The target was a fatty acyl-CoA reductase from Endopterygota, possibly a single domain of it. Its site consisted of a largely hydrophobic beta strand with the neighbouring helices and loops, and the starting binder was a 64-residue minibinder. All structures and binding effects described here were computed, not measured.

Target sequence: MEHDKTDEVVPDRVAQTFAGQKIMLTGGTGFLGKVLIEKFLRCLPDISHIYMLIRSKKGKDCKHRLDEMFNSPLFDKVKTQRGLPELEKVITAVNGDVLLPGLGLSPEDRKMLIENVNIMIHAAATVRY

Starting binder, the first template: MRRLTKEEFFKIVKELVELFPESKADRLIVITTEKIEPRPIEGAKNLVYIYVDDDGNLHVLGRQ

Structure prediction before any mutation:
């Protein structure tokens, strides 16, 4: 059985960096982004909030896509440890697209992010040369 | 989702940095799975590029 490296204890300095912080995550629908979210939720419970930029697709808005993410087996461990209702209080889907001007944010969402976000994280899983 | 060129990658980083001065944010962390040479971005404060290798280890590629 493969050992899960994500079970390692998070260093105190990393926990202190994120404690009480509100994070904007872009690129989170990729594999790297999902792994980061799972680790944040499981290993760094003192994070105040995560705003996840998710592009809406035809027939599925960004909230629906966030809910689908939590159905992935990747999140089984953190759901068991914390409960889905607690996770849903900590993470918010924000409709946007990093490939669009202004990240495709509505004026309301842009204002909300500007007023709340302390740390911005961009997960770029693939870059071609 | 298509693969991005290096120029498209840095365009995204610049877009995020341009949102930065209006926000409460005091750092931007860019995490990649491919080694990219960090590029100075005008206006960026506390920009960190992190590379995640195939074994899951984190490497700081550069700070600004």
């Amino acid at each position: 059985m493969e050992h899960d490296k994500t079970d390692e204890v998070v260093p105190d300095r990393v926990a202190q960096t994120f404690a009480g912080q509100k994070i904007m995550l872009t690129g989170g629908t990729g594999f790297l982004g999902k792994v980061l979210i799972e680790k944040f939720l499981r290993c760094l419970p003192d994070i105040s909030h995560i705003y996840m930029l998710i592009r809406s697709k035809k027939g599925k808005d960004c909230k629906h896509r966030l809910d689908e993410m939590f159905n992935s087996p990747l999140f089984d461990k953190v759901k068991t440890q914390r409960g889905l209702p607690e996770l849903e209080k900590v993470i918010t889907a924000v409709n946007g697209d990093v490939l669009l001007p202004g990240l495709g944010l509505s004026p309301e969402d842009r204002k909300m992010l500007i007023e709340n976000v302390n740390i911005m994280i961009h997960a770029a899983a693939t870059v071609r040369y | 989702m298509r693969r991005l060129t290096k120029e498209e990658f840095f365009k995204i980083v610049k877009e995020l940095v341009e949102l930065f001065p209006e926000s409460k944010a005091d750092r931007l962390i860019v995490i990649t799975t491919e080694k990219i040479e960090p590029r100075p971005i005008e206006g960026a404060k506390n920009l960190v590029y992190i590379y995640v290798d195939d074994d899951g280890n984190l490497h700081v590629l550069g700070r600004q």

## Variant 1: L19I and L28K

The binder received L19I and L28K, and predicted binding declined steeply. Its helix residue Leu19 had rested against target Met24, Arg110 and Met120, and its strand residue Leu28 also touched Met120. The variant could not be placed reliably on the target. A charge beside that methionine and a reshaped helix contact were both plausible causes.

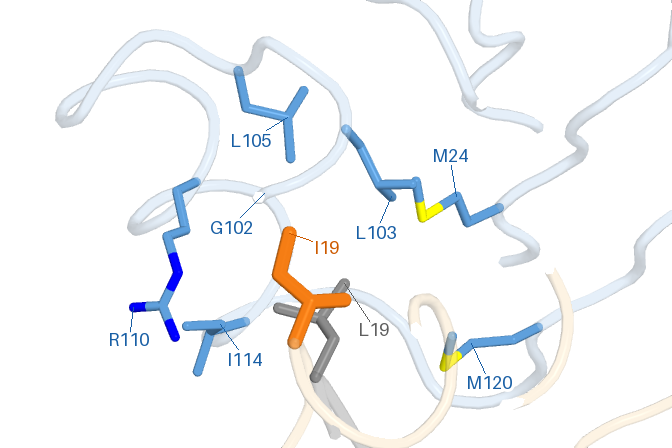
L19I near target Met24, Arg110 and Met120, with the old side chain gray, the new one orange and target residues blue. Only one of the repeated predictions is pictured each time, with dashes for its possible hydrogen bonds; the discussion ignores those that don't recur across predictions.

## Variant 2: I12R and E22L

The I12R, E22L form performed far worse than the template in the prediction. In the binder's helix, Ile12 had touched target Val98, Leu99 and His122, and arginine lost His122. Binder Leu22 kept the contact with target Ile114 but gave up glutamate's salt bridge to Arg110. Putting a charge on a mostly nonpolar patch may have been costly, though this pair did not separate the effects.

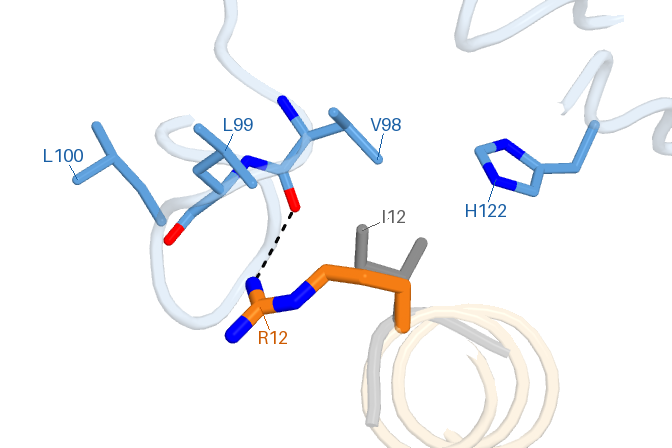
I12R beside target Val98, Leu99 and His122.

## Variant 3: I31H and T32V

With I31H and T32V, the binder ended up with much weaker predicted binding. Its strand residue Ile31 had nestled among target Leu32, Leu36 and Ile121 while making backbone hydrogen bonds to His122 and Ala124. Binder Thr32 had touched Ala124 too. No dependable complex emerged, but polar histidine probably suited that greasy cluster poorly.

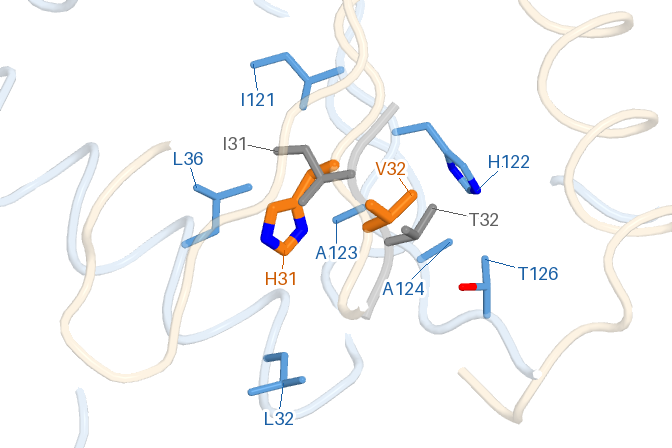
I31H and T32V with target Leu32, Leu36, Ile121 and Ala124.

## Variant 4: K6V and L28Q

K6V and L28Q were predicted to make a far poorer binder than the template. Binder Val6, in the helix, reached target Tyr129, where lysine had held no lasting contact. Gln28, however, only grazed target Met120, suggesting that lost hydrophobic cover on the strand outweighed the gain.

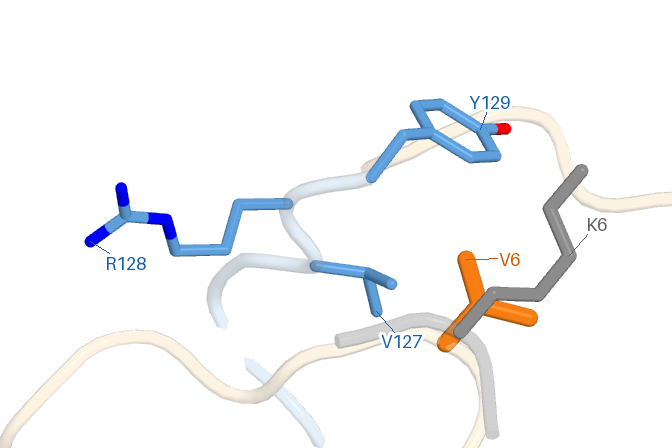
K6V near target Val127, Arg128 and Tyr129.

## Variant 5: L16I and K35H

The replacements L16I and K35H brought an improvement in predicted binding. In the binder's helix, Ile16 kept leucine's contacts with target Leu103 and His122 and added Met120. Loop position 35 stayed off the target with either residue. Elsewhere, binder Leu4 gained a backbone hydrogen bond to target Thr126, and binder Thr33 met target Leu32. A better overall fit was plausible, though neither replacement was tested alone. Both entered the template.

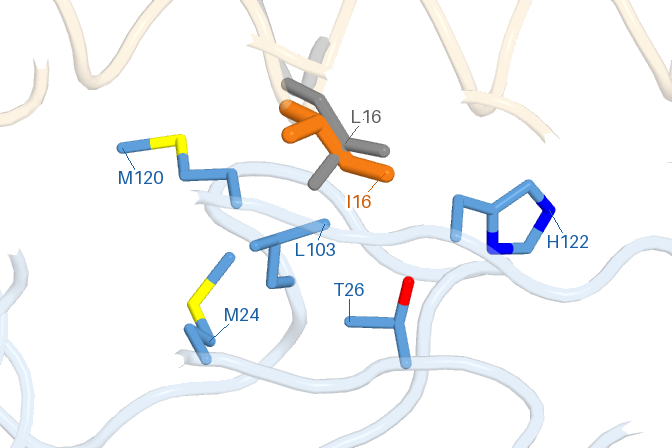
L16I among target Leu103, Met120 and His122.

## Variant 6: R3W and L28Y

The modelled R3W, L28Y form did far worse than the new template. In the binder's opening loop, Trp3 removed a like charge beside target Arg128 and spread onto Thr126 and Tyr129. Binder Tyr28 still touched target Met120, but binder Leu19 lost that residue, and Leu4 lost its bond to target Thr126. The bulkier ring at 28 may have unsettled the surrounding packing.

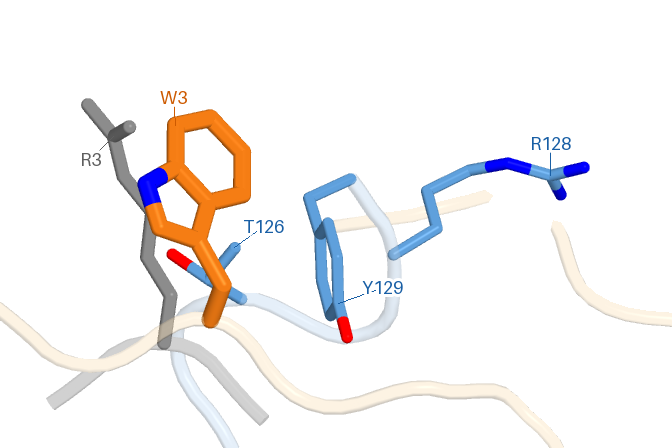
R3W with target Thr126, Arg128 and Tyr129.

## Variant 7: R2I and G62H

As for R2I and G62H, computed binding ended up weaker. Binder loop position 2 only brushed the target before and after, and position 62, in the third strand, made no lasting contact. Binder Glu34 even gained a hydrogen bond to the backbone of target Val127, so the contacts did not explain the decline.

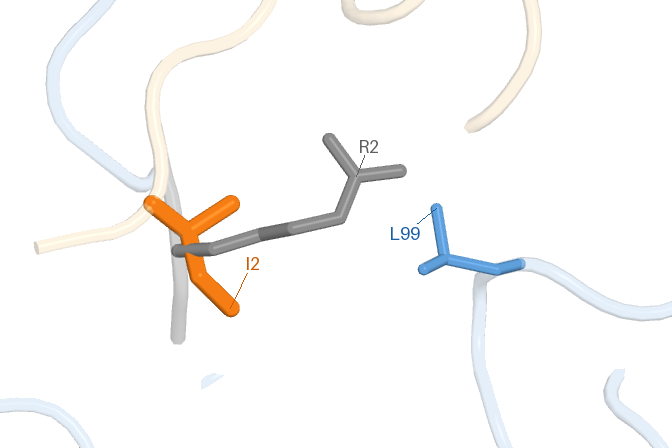
R2I near target Leu99.

## Variant 8: P21R and Y51R

P21R and Y51R gave what was predicted to be a better binder than the template. Neither position held a target contact before or after. Binder Leu19 gained target Leu105 and Ile114, while binder Ile16 lost Met120. Proline lacks the backbone NH that helices use for hydrogen bonding, so its removal may have helped indirectly, although Arg51 in the second strand could also have contributed. Both replacements were carried forward.

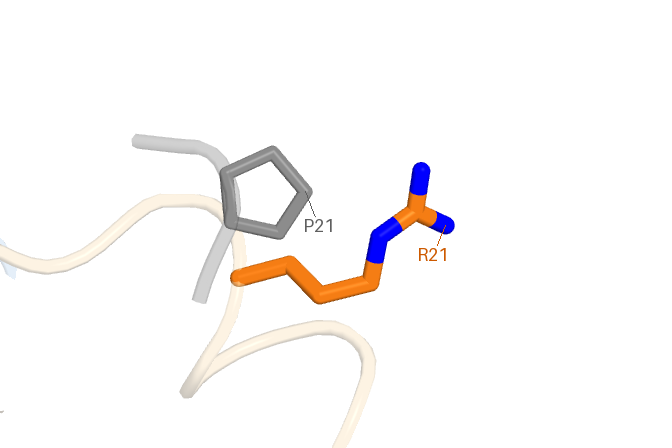
P21R, with no target residue close enough to draw.

## Variant 9: F20Y and A25I

Introducing F20Y and A25I led to a large decline in predicted binding. The binder's helix residue Phe20 had touched target Met120, and its loop residue Ala25 had sat against target Val117, Asn118 and Met120. The variant had no trustworthy placement. Isoleucine may have crowded a close backbone approach, with the tyrosine's share unknown.

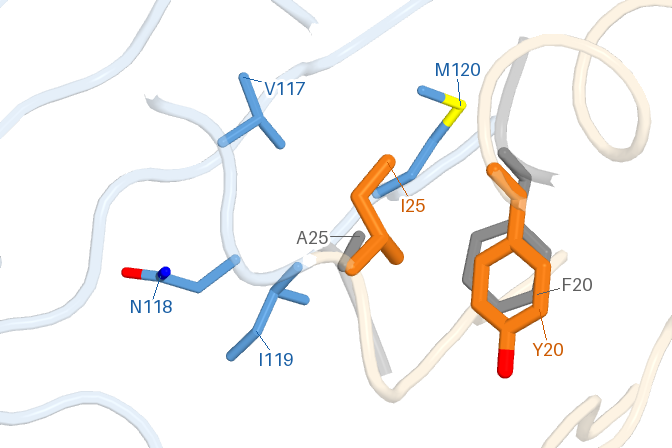
A25I and F20Y around target Val117, Asn118 and Met120.

## Variant 10: F20N and I29M

The F20N, I29M form performed on a par with the template in the prediction. Binder Asn20 still reached target Met120. On the binder's strand, Met29 preserved the contact with target Ile121 and the backbone bonds to Met120 and His122, which probably explained the tolerance. Neither replacement was kept.

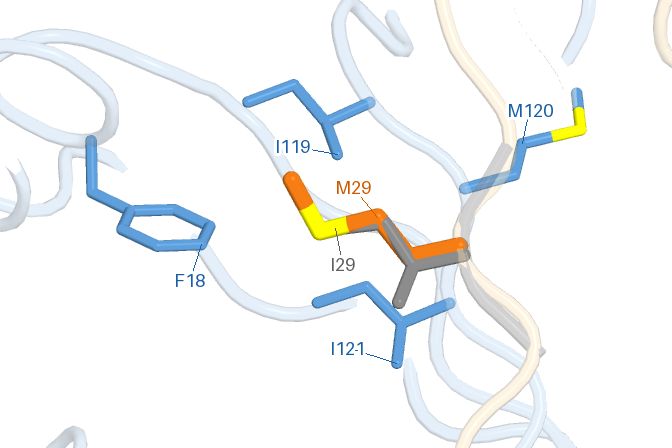
I29M beside target Ile119, Met120 and Ile121.

## Variant 11: R3W and E18K

With R3W and E18K, the binder was expected to bind about as well as before, and the template stayed. Its Trp3 traded arginine's hydrogen bond to target Val127 for contact with Thr126, retaining Arg128. Helix position 18 only skimmed target Arg110 with either charge. This made L28Y the likelier culprit in variant 6.

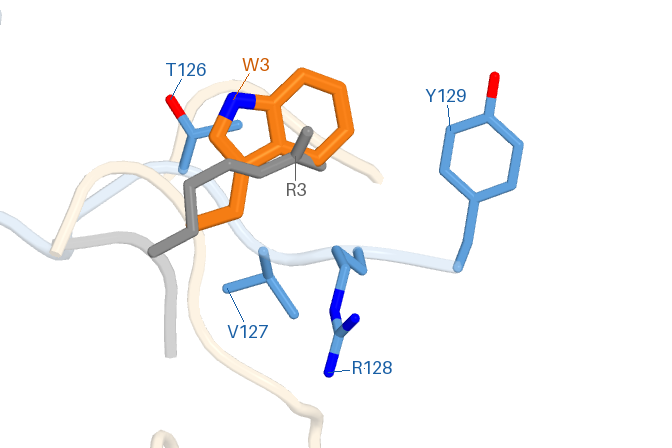
R3W alongside target Thr126, Val127 and Arg128.

## Variant 12: R2Q and L4M

R2Q and L4M left the binder level with the template in predicted binding, and were not adopted. Binder Gln2 removed a positive charge near target Arg128, while Met4 lost leucine's backbone bonds to target Thr126 and Arg128. Either the effects cancelled or this loop contributed little.

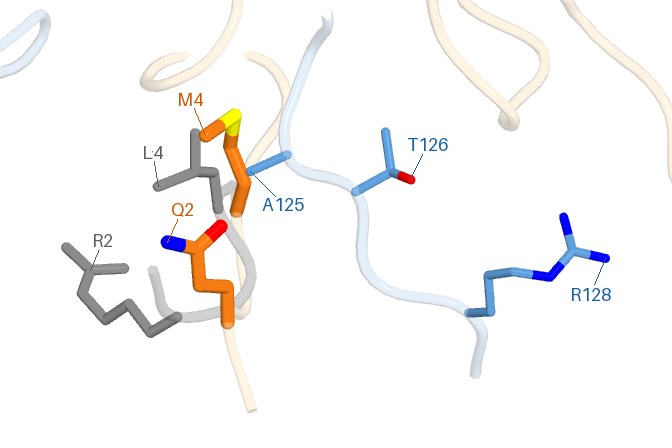
L4M and R2Q near target Ala125, Thr126 and Arg128.

## Variant 13: E22P and R27V

The binder was given E22P and R27V, and predicted binding declined. Its Pro22 lost the salt bridge to target Arg110. On its strand, Val27 kept the backbone bond to target Met120 but no longer reached Ile119. Binder Leu19 also slipped off target Met24, Leu105 and Ile114, consistent with proline distorting the end of the helix.

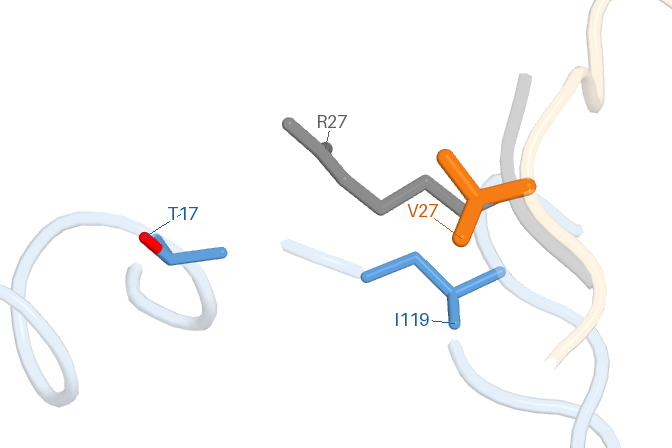
R27V near target Thr17 and Ile119.

## Variant 14: E15D and R27Y

Against the target, the modelled E15D, R27Y form roughly matched the template, which was retained. In the binder's helix, the shorter Asp15 lost glutamate's contact with target Pro101 and its hydrogen bond to Gly102. Binder Tyr27 lost target Ile119 but kept its backbone pairing. Those side-chain contacts therefore appeared dispensable.

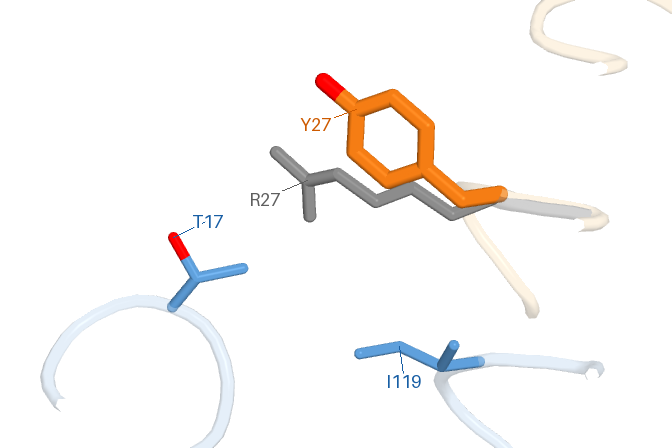
R27Y near target Thr17 and Ile119.

## Variant 15: E15K and E22L

As for E15K and E22L, predicted binding ended up about the same, and neither was kept. Binder Lys15 shifted from target Pro101 and Gly102 to Leu99 and Leu100. Binder Leu22 again held target Ile114 without the Arg110 salt bridge, which pointed to I12R as the main problem in variant 2.

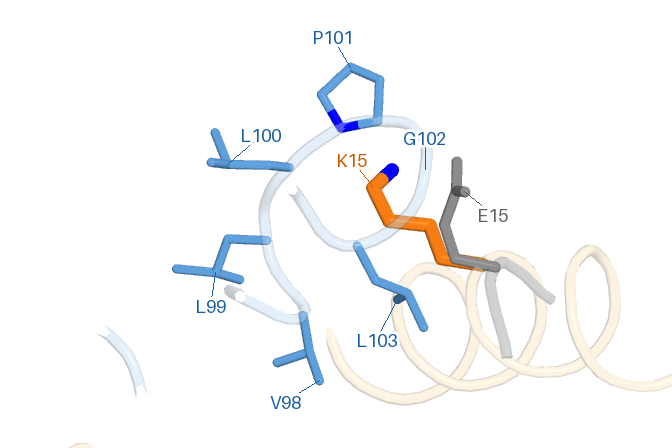
E15K along the target loop from Val98 to Leu103.

## Variant 16: A25D and R27H

A25D and R27H were predicted to make a much poorer binder than the template. Binder Asp25 lost alanine's backbone bond to target Val117 and its snug fit against Val117 and Met120. Binder His27 lost target Ile119 but bonded to the backbones of Asn118 and Met120. Since position 27 had tolerated tyrosine, a larger, charged residue at 25 was the likelier cause.

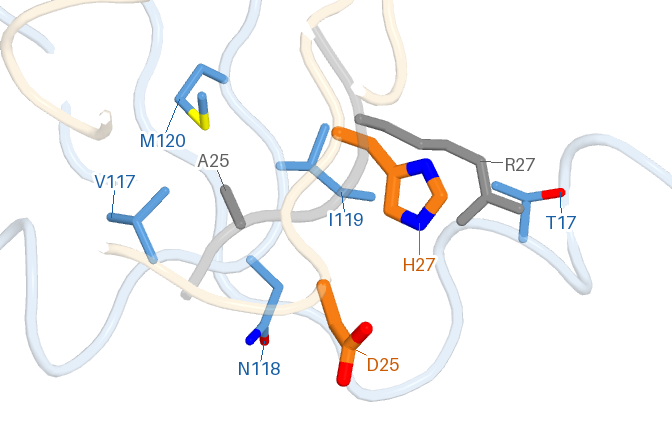
R27H and A25D with target Val117, Asn118, Ile119 and Met120.

## The best design

Variant 8 was the best overall, carrying L16I, P21R, K35H and Y51R, and was predicted to bind far better than the starting binder.

Final sequence: MRRLTKEEFFKIVKEIVELFRESKADRLIVITTEHIEPRPIEGAKNLVYIRVDDDGNLHVLGRQ

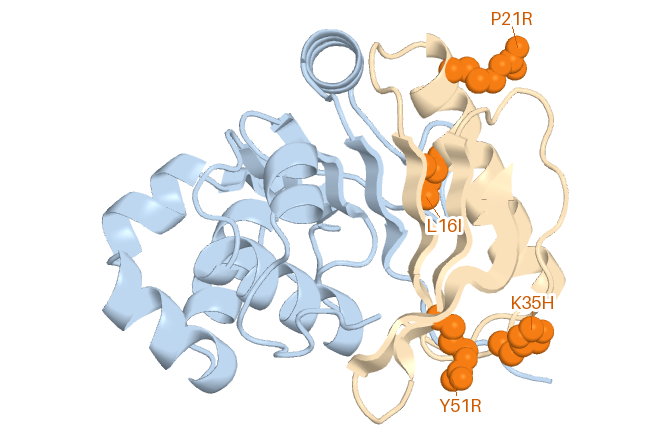
The final complex, with the target pale blue, the binder pale orange and side chains that differ from the start as orange spheres.

## What this target wants

The predictions favored a binder whose residues 24 to 31 made backbone hydrogen bonds along the target from Ile114 to Ala124, with a helix covering the adjacent hydrophobic surface. On the binder, they favored aliphatic side chains at 12, 16 and 19, a small residue at 25, leucine at 28 against target Met120, and isoleucine at 31 against target Leu32, Leu36 and Ile121. Binder positions 3, 15, 18, 20, 27 and 29 each accepted some change, and the salt bridge from 22 seemed optional.

They disfavored charge at binder position 12, bulk or charge at 25, polar or larger residues at 28, histidine at 31, and proline near the helix end. Because replacements always came in pairs, each of these preferences remained an inference.